The target is an ABM domain-containing protein from Microgenomates group.

Target sequence: MYNLNQLFTSGIWVTKEGKEKDFVKEWEAFANWSVRNKLGSQTPYLLQDINNPRYSISFGPWPDLAIIEKWRQTKEFQAFVKKVKDLCEKLDPSTLKVVALGKEKG

Starting binder sequence: MRTRRELEAEEARLFREAREALRELKRAVERAGSEGARLLNYDENEEDGLVYAEFAAQDLLATEEIRRAYREFKRLLHAWDDVKNERER

This is the structural model for those sequences.
């Protein structure tokens, strides 16, 4: 469970028609690389709209901004962006923080 | 009603505006006393450079001035991308 102010990166991804599977493959490969090398979010998710396979949202938690900065400066991150830029019609990245939590009450 | 030539002109205009907006964002980061502006030193003449800067700038949004400059840069970059996609269809 995350606390208030927990950092997340997120992306909205709209693929070009017919590039959906290629995009998922590239995103997953980069996410796996990031986890293996302890450079990225350790629990990244890519969620695809069940009614529109071209539309996806990614997110993952991070301990601080400095680690995100290091990750974004890697050659592997830049190569990933370059590849997915060719697969996508739209890329919309965000860095977010938790400002509210849903809780079970006793 | 836009022709291919009109889309190409609009695309070029929006790219120049996005590039200038990135420069203004860098200046806002510098005015806030942050050495982090160097993390945005991608090739401003390349599409990839502006996209890398959009990602990297999210880590530098410490003041409202910087956040406003970022929103304008992002708006122009995405407007450019929309025109480019329309031209390429």
């Amino acid at each position: 469970m995350y606390n208030l102010n927990q950092l997340f990166t997120s992306g909205i991804w709209v693929t070009k028609e017919g590039k959906e599977k290629d995009f998922v493959k590239e995103w997953e490969a980069f996410a796996n690389w990031s986890v293996r090398n302890k450079l990225g979010s350790q629990t990244p998710y890519l969620l695809q709209d069940i009614n529109n396979p071209r539309y996806s949202i990614s997110f993952g938690p991070w301990p601080d901004l400095a680690i995100i900065e290091k990750w974004r400066q890697t050659k592997e991150f830049q190569a990933f962006v370059k590849k997915v830029k060719d697969l996508c019609e739209k890329l919309d990245p965000s860095t977010l923080k938790v400002v509210a939590l849903g809780k079970e009450k006793g | 009603m836009r022709t291919r030539r009109e889309l190409e002109a609009e695309e070029a205009r929006l790219f120049r505006e996005a590039r200038e907006a990135l420069r203004e964002l860098k200046r806002a980061v510098e005015r806030a006393g942050s050495e982090g502006a160097r993390l945005l030193n991608y090739d401003e003449n390349e599409e990839d450079g502006l996209v890398y800067a959009e990602f990297a700038a999210q880590d530098l949004l410490a003041t409202e001035e910087i956040r406003r400059a970022y929103r304008e840069f992002k708006r122009l970059l995405h407007a450019w991308d929309d025109v480019k996609n329309e031209r390429e269809r």

Nothing here has been measured in the laboratory: the structures are computed, and each effect is called from the score a structure prediction model gives the interface.

With Ala56Asn and Lys74Tyr in place, the target is predicted to be engaged far worse than by the reference, which at this point is the starting design. Ala56, on the binder's helix 3, only grazes the target's Arg72 and Gln73. Lys74, on helix 4, does more: it forms a salt bridge with the target's Asp92 and a hydrogen bond to the backbone of Pro93. The model finds no docked arrangement it trusts for the mutant, so its new contacts cannot be read. Tyrosine cannot replace the lysine's positive charge beside Asp92, which may contribute, but the two mutations are not separated. The reference stays.

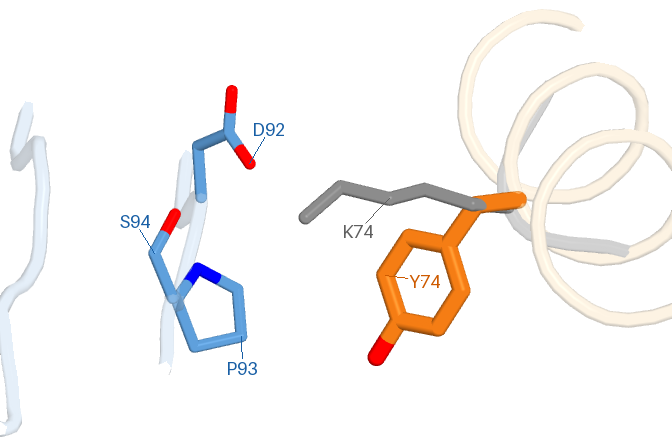
Lys74Tyr, laid onto the earlier design's pose, near the target's Asp92, Pro93 and Ser94, with the old side chain gray, the new one orange and the target's residues blue. Here and below, any dashes link polar atoms that lie close in one sampled model; a bond that most other predictions lack is treated as absent in the text.

The predicted affinity of the Tyr42Glu, Glu47Asp, Phe55Arg and Gln58Trp mutant, set against the reference, comes out far behind. In the reference, Tyr42, in a loop, hydrogen-bonds to the target's Gln73, and Glu47, on helix 3, pairs with Lys85. Further along that helix, Phe55 packs among the target's Phe77, Val81, Leu91 and Pro93, while Gln58 lies against Pro93, Ser94 and Thr95 and hydrogen-bonds to the backbone of the last two. The mutant's placement is too uncertain to show what replaces these contacts. A charged arginine is a poor match for the largely nonpolar surroundings of Phe55, a plausible part of the loss, though four changes share it. None is kept.

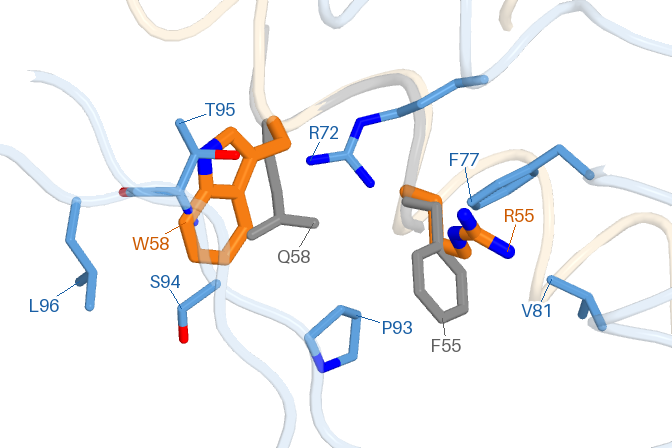
Phe55Arg and Gln58Trp, laid onto the earlier design's pose, near the target's Arg72, Phe77, Val81, Pro93, Ser94, Thr95 and Leu96.

Asp59Ala versus the reference, in predicted binding: advantage to the reference. Asp59, on helix 3, makes a salt bridge with the target's Arg72. Alanine leaves only light contact with Leu65 and Glu69. Gln58 now hydrogen-bonds to Arg72 but gives up its bond to the backbone of Ser94, and Asp48 loses its salt bridge with Lys85. As this mutation is made alone, the loss belongs to it, and the likeliest reason is the missing negative charge opposite Arg72. The reference is unchanged.

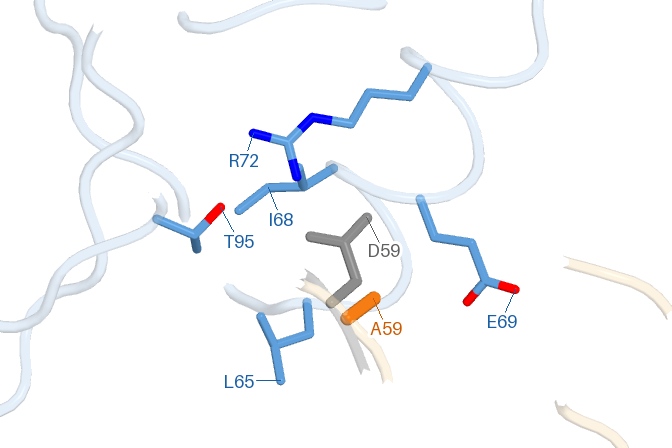
Asp59Ala near the target's Leu65, Ile68, Glu69, Arg72 and Thr95.

The Arg89Tyr mutant, set against the reference, is predicted to be a weaker binder of the target. Arg89 is the binder's last residue, in a loop, where it forms a salt bridge with the target's Glu89. Tyrosine touches Lys16, Glu17, Arg54 and Glu89 only lightly, and Leu39 stops packing on Glu69. The result probably reflects the loss of a positive charge facing an acidic residue. Arg89 remains in the reference.

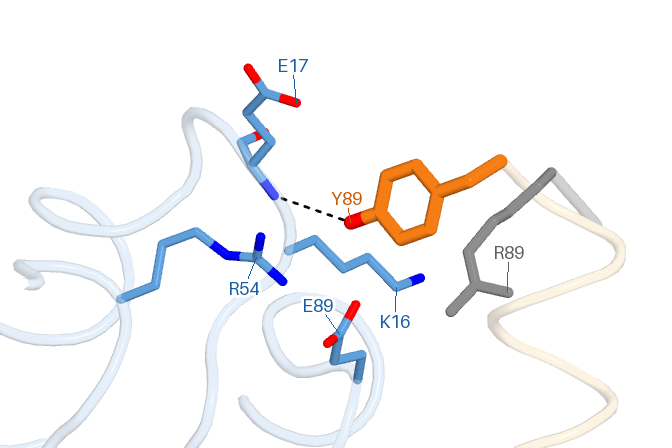
Arg89Tyr near the target's Lys16, Glu17, Arg54 and Glu89.

With Gln58Thr and Lys74Asn in place, the target is predicted to be engaged far worse than by the reference. Gln58 spans the target's Pro93, Ser94 and Thr95, and Lys74 holds Asp92 and the backbone of Pro93. Both replacements are shorter, and asparagine is also uncharged, so each may reach less of this strand. That remains an inference, because the model gives no dependable placement for the mutant and the two mutations arrive together. Neither is carried forward.

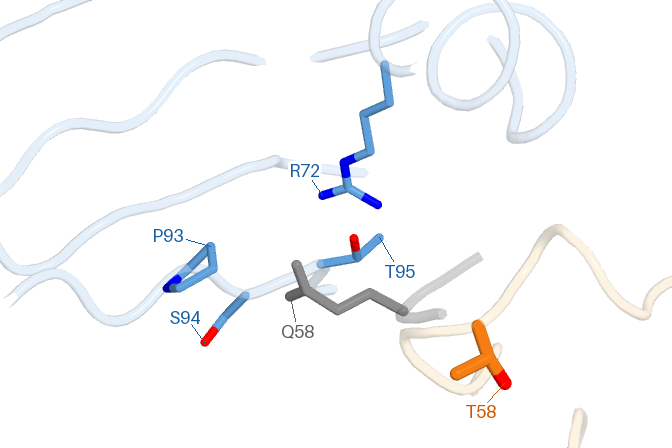
Gln58Thr near the target's Arg72, Pro93, Ser94 and Thr95.

The predicted affinity of the Tyr52Thr mutant, set against the reference, comes out about even. Tyr52, on helix 3, packs on the target's Gln78 and Val81 and hydrogen-bonds to the backbone of Gln78. Threonine packs on Phe77 and Gln78 instead. Around it, Leu39 gains a hydrogen bond from its backbone to Gln73 and Tyr42 packs on Gln78, while Asp48 trades its salt bridges with Lys82 and Lys85 for packing on Lys82. These gains and losses may offset one another. Tyr52 stays in the reference.

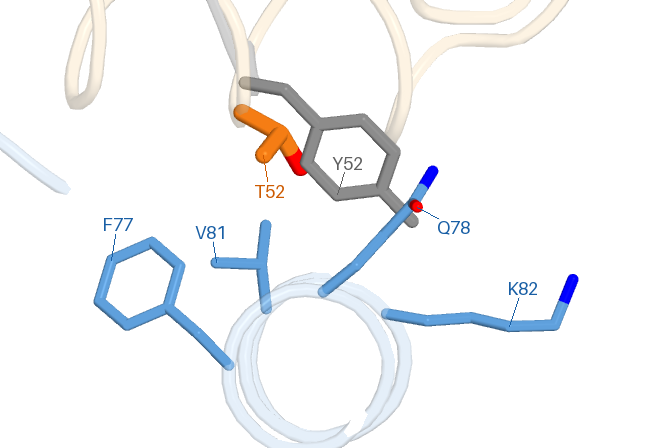
Tyr52Thr near the target's Phe77, Gln78, Val81 and Lys82.

Phe55Tyr with Asn85Ala versus the reference, in predicted binding: roughly a tie. Tyr55 keeps the backbone hydrogen bond to the target's Arg72 and still packs on Phe77, Val81 and Pro93, adding Arg72 and losing Leu91. On helix 4, Asn85 had packed on Glu89 and hydrogen-bonded to its backbone; Ala85 retains only the packing. Tyrosine preserves the aromatic ring at position 55, which probably helps to keep that site filled. The pair is not adopted.

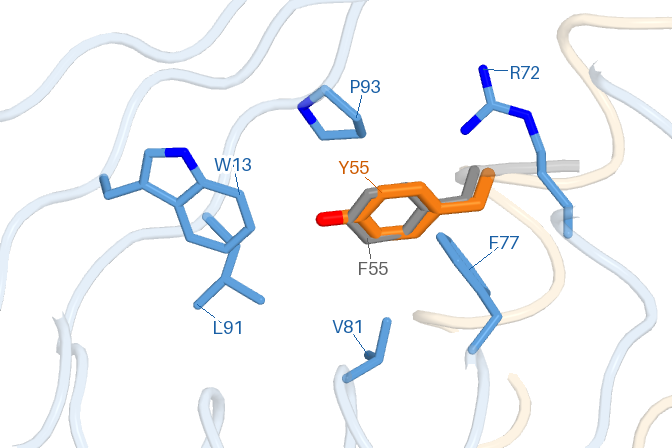
Phe55Tyr near the target's Trp13, Arg72, Phe77, Val81, Leu91 and Pro93.

The Glu54Val and Asp59Tyr mutant, set against the reference, is predicted to be a far weaker binder of the target. Glu54, on helix 3, packs on the target's Pro93 but sits near the like-charged Asp92, whereas Asp59 pairs with Arg72. Valine removes an unfavorable charge; tyrosine removes a favorable one. The second change is the more suspect, since Asp59Ala alone is also predicted to weaken binding, but the model offers no reliable contacts for this mutant to test the idea. The reference stands.

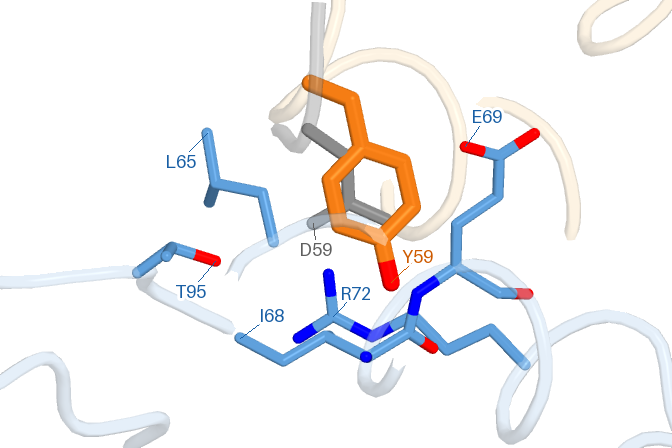
Asp59Tyr near the target's Leu65, Ile68, Glu69, Arg72 and Thr95.

With Leu39Lys and Tyr52Leu in place, the target is predicted to be engaged better than by the reference. Leu39, on helix 2, had packed on the target's Glu69 and Gln73; Lys39 forms a salt bridge with Glu69 and a backbone hydrogen bond to Gln73. Leu52 keeps the packing on Gln78 and Val81 without Tyr52's hydrogen bond. Nearby, Tyr42 gains a hydrogen bond to Gln78, while Asp48 packs on Lys82 and Lys85 but loses its salt bridge with Lys82. The new charge pair at Glu69 is a likely contributor, though the mutations are not tested apart. Both enter the new reference.

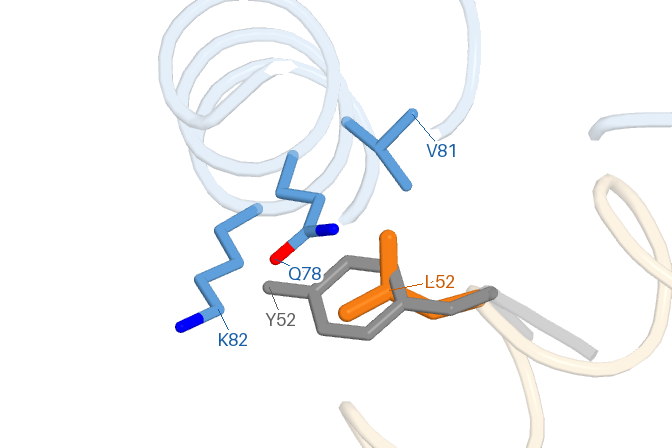
Tyr52Leu near the target's Gln78, Val81 and Lys82.

The predicted affinity of the Leu52Glu mutant, set against the reference, comes out far behind. Glu52 still packs on the target's Gln78 and Val81, so the loss does not show in its own contacts. Elsewhere, Lys39 loses its backbone hydrogen bond to Gln73, Tyr42 its hydrogen bond to Gln78, and Asp48 its packing on Lys85, while Val51 packs on Val81 and Lys85. A likely reason is the cost of placing a charged group against nonpolar Val81. Leu52 is retained.

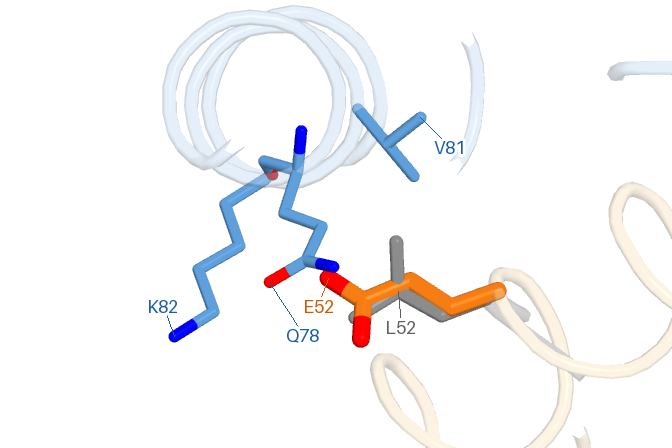
Leu52Glu near the target's Gln78, Val81 and Lys82.

Asp81Phe versus the reference, in predicted binding: advantage to the mutant. Asp81, on helix 4, hardly meets the target, coming near only Glu89 and Lys90. Phe81 packs on Lys85, Cys88, Glu89, Lys90 and Leu91. Tyr42 loses its hydrogen bond to Gln78, and Val51 takes up packing on Lys85 as Asp48 gives it up. The mutation stands alone, and the larger side chain's broader contact is the probable source of the gain. Phe81 joins the reference.

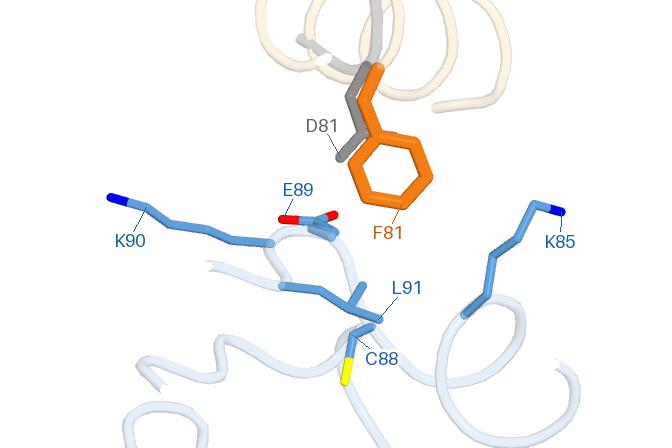
Asp81Phe near the target's Lys85, Cys88, Glu89, Lys90 and Leu91.

The Arg13Ala and Glu54Met mutant, set against the reference, is predicted to be a roughly equivalent binder of the target. Arg13, on helix 1, has no lasting contact with the target before or after the change. Met54 packs on Leu91 and Pro93, and the acid near Asp92 is gone. His78 gains a hydrogen bond to the backbone of Leu91, but Phe81 no longer packs on Cys88, Glu89 or Lys90. That lost packing may offset the gains. The reference keeps Arg13 and Glu54.

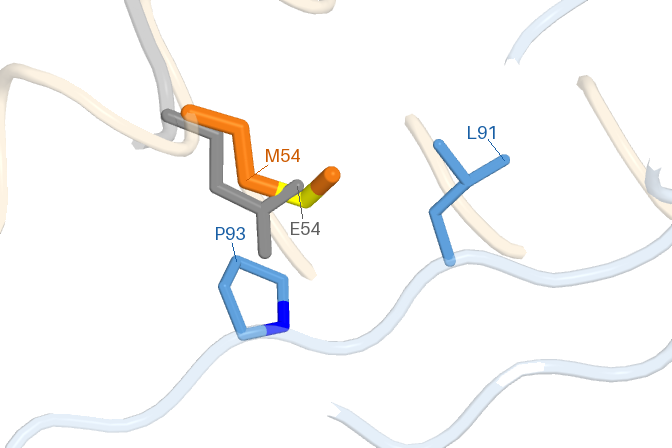
Glu54Met near the target's Leu91 and Pro93.

With Glu54Trp and Phe55Met in place, the target is predicted to be engaged worse than by the reference. Trp54 packs on the target's Leu91, Asp92 and Pro93. Met55 keeps Phe77, Val81, Leu91 and Pro93 but loses Trp13 and the backbone hydrogen bond to Arg72. Lys74 also loses its hydrogen bond to the backbone of Pro93, and Gln58 its bond to that of Thr95. The loss of an aromatic ring at position 55 may matter, but tryptophan next door could equally be responsible. Neither mutation is kept.

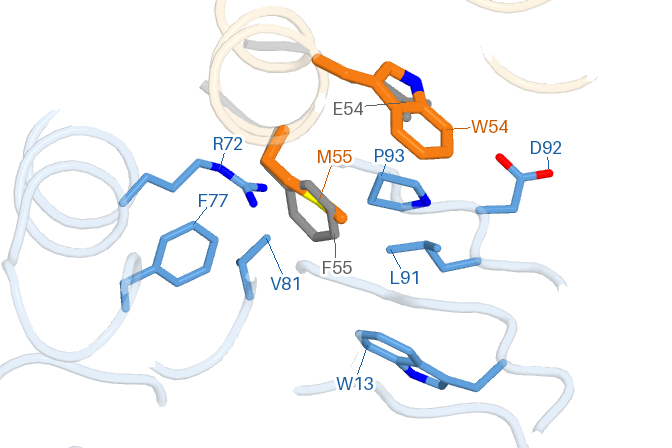
Glu54Trp and Phe55Met near the target's Trp13, Arg72, Phe77, Val81, Leu91, Asp92 and Pro93.

The predicted affinity of the Arg38Lys, Glu54Met, Gln58Glu and Trp80Tyr mutant, set against the reference, comes out ahead. Positions 38, on helix 2, and 80, on helix 4, have no steady contact with the target. Met54 packs on Leu91 and Pro93. Glu58 still packs on Arg72, Pro93 and Ser94 and hydrogen-bonds to Thr95, side chain and backbone, losing only its bond to the backbone of Ser94. Phe81 again gives up Cys88, Glu89 and Lys90. A negative charge near Arg72 may favor Glu58, but the gain cannot be assigned to any one of the four. All are carried into the reference.

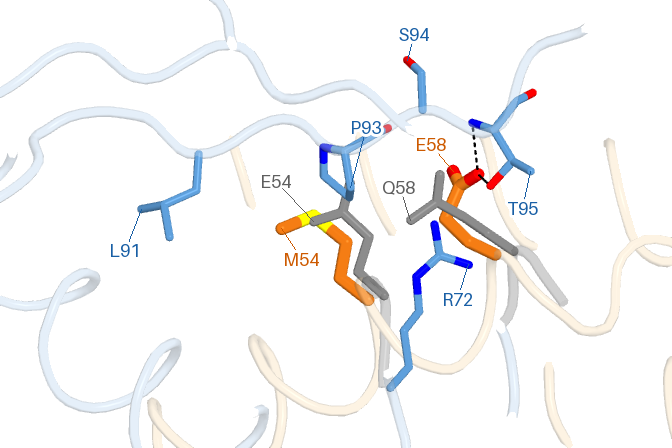
Glu54Met and Gln58Glu near the target's Arg72, Leu91, Pro93, Ser94 and Thr95.

Glu6Asp with Glu20Arg versus the reference, in predicted binding: about a tie. Both residues lie on helix 1, and neither has a steady contact with the target before or after mutation. Their distance from the interface is the simplest explanation, even though Glu20Arg reverses a charge. The reference is left as it is.

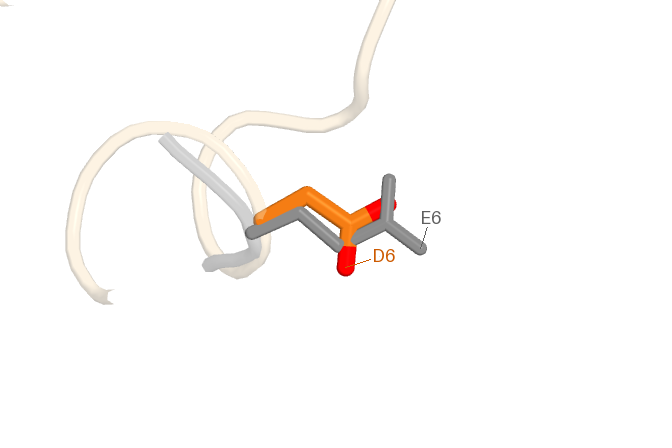
Glu6Asp, with no target residue close enough to be drawn.

The Lys74Ala and Asn85Asp mutant, set against the reference, is predicted to be a far weaker binder of the target. Ala74 has no steady contact, so the salt bridge with Asp92 and the hydrogen bond to the backbone of Pro93 both vanish. Asp85 loses Asn85's packing on Glu89 and its hydrogen bond to that residue's backbone, and brings a like charge close. His78 also stops packing on Asp92. Loss of attraction at one site and repulsion at the other could both contribute. The reference holds.

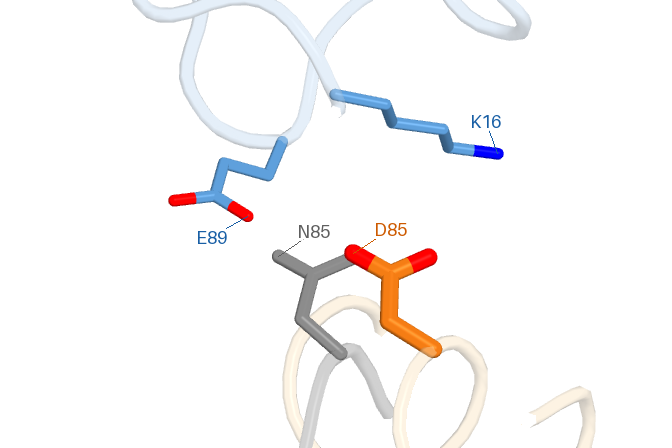
Asn85Asp, from the mutant that also carries Lys74Ala, near the target's Lys16 and Glu89.

With Asn85Asp alone in place, the target is predicted to be engaged worse than by the reference. Asp85 still packs on the target's Glu89 but loses the hydrogen bond to its backbone, and Phe81 no longer packs on Lys85. Repulsion between the two acids is the likely reason. The drop is smaller than when Lys74Ala is also present, which suggests that Lys74 matters in its own right. Asn85 stays.

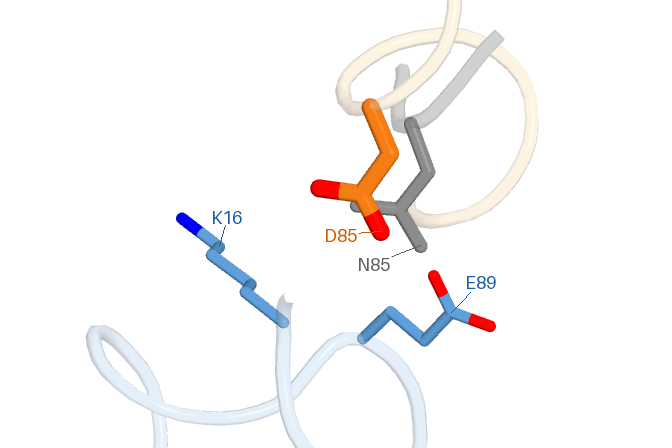
Asn85Asp as a single mutation near the target's Lys16 and Glu89.

The predicted affinity of the Asp59Lys mutant, set against the reference, comes out far behind. Lys59 exchanges the salt bridge with the target's Arg72 for one with Glu69. Glu58 picks up a salt bridge with Arg72, and Phe55 a backbone hydrogen bond to it, but Tyr42 loses its contacts with Gln78. The new pairings evidently do not compensate in the prediction, perhaps because a positive charge now sits near Arg72. Asp59 is retained.

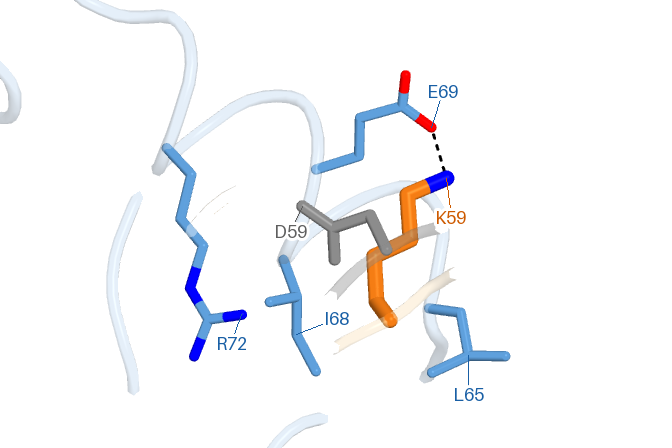
Asp59Lys near the target's Leu65, Ile68, Glu69 and Arg72.

The best design overall is therefore the mutant that brought in Arg38Lys, Glu54Met, Gln58Glu and Trp80Tyr, on top of Leu39Lys, Tyr52Leu and Asp81Phe. It is predicted to bind far better than the starting design.

Final binder sequence: MRTRRELEAEEARLFREAREALRELKRAVERAGSEGAKKLNYDENEEDGLVLAMFAAEDLLATEEIRRAYREFKRLLHAYFDVKNERER

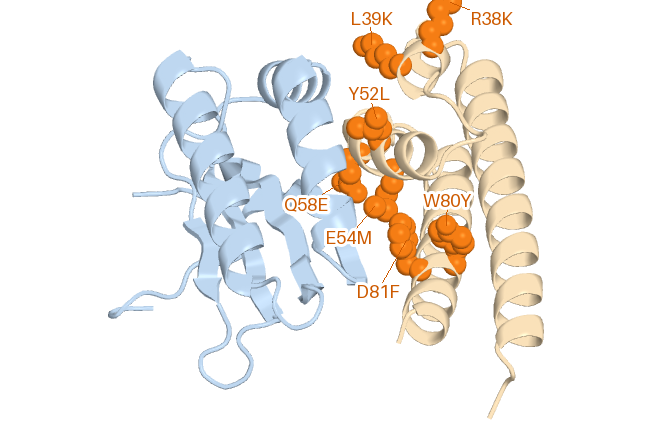
The whole final complex, with the target pale blue, the binder pale orange and the side chains that differ from the start shown as orange spheres.

What the predictions favor for this target is a binder whose charges answer those on the target, set around a nonpolar center. The clearest charge requirement is an acid at position 59, facing the target's Arg72: alanine alone is worse and lysine alone far worse. Arginine at position 89 suits the target's Glu89 better than tyrosine does. Lysine at position 74, facing Asp92, looks equally important, since every mutant lacking it falls far behind, though always with a second mutation present. Lysine at position 39 can pair with Glu69, but its benefit is not separated from that of Leu52.

In the center, position 52 accepts tyrosine or threonine about equally and is compatible with leucine, but a glutamate against Gln78 and Val81 is strongly disfavored. Position 55 appears to want an aromatic side chain, a lesson drawn only from combined mutations. Phenylalanine at position 81 is a clear predicted gain over aspartate. Methionine at position 54 and glutamate at position 58 are compatible with the best design, but their separate effects are unknown.

The main things to avoid are an acid at position 85, close to the target's Glu89, and a positive charge at position 59, near Arg72. Changes on helix 1, away from the interface, offer little predicted return.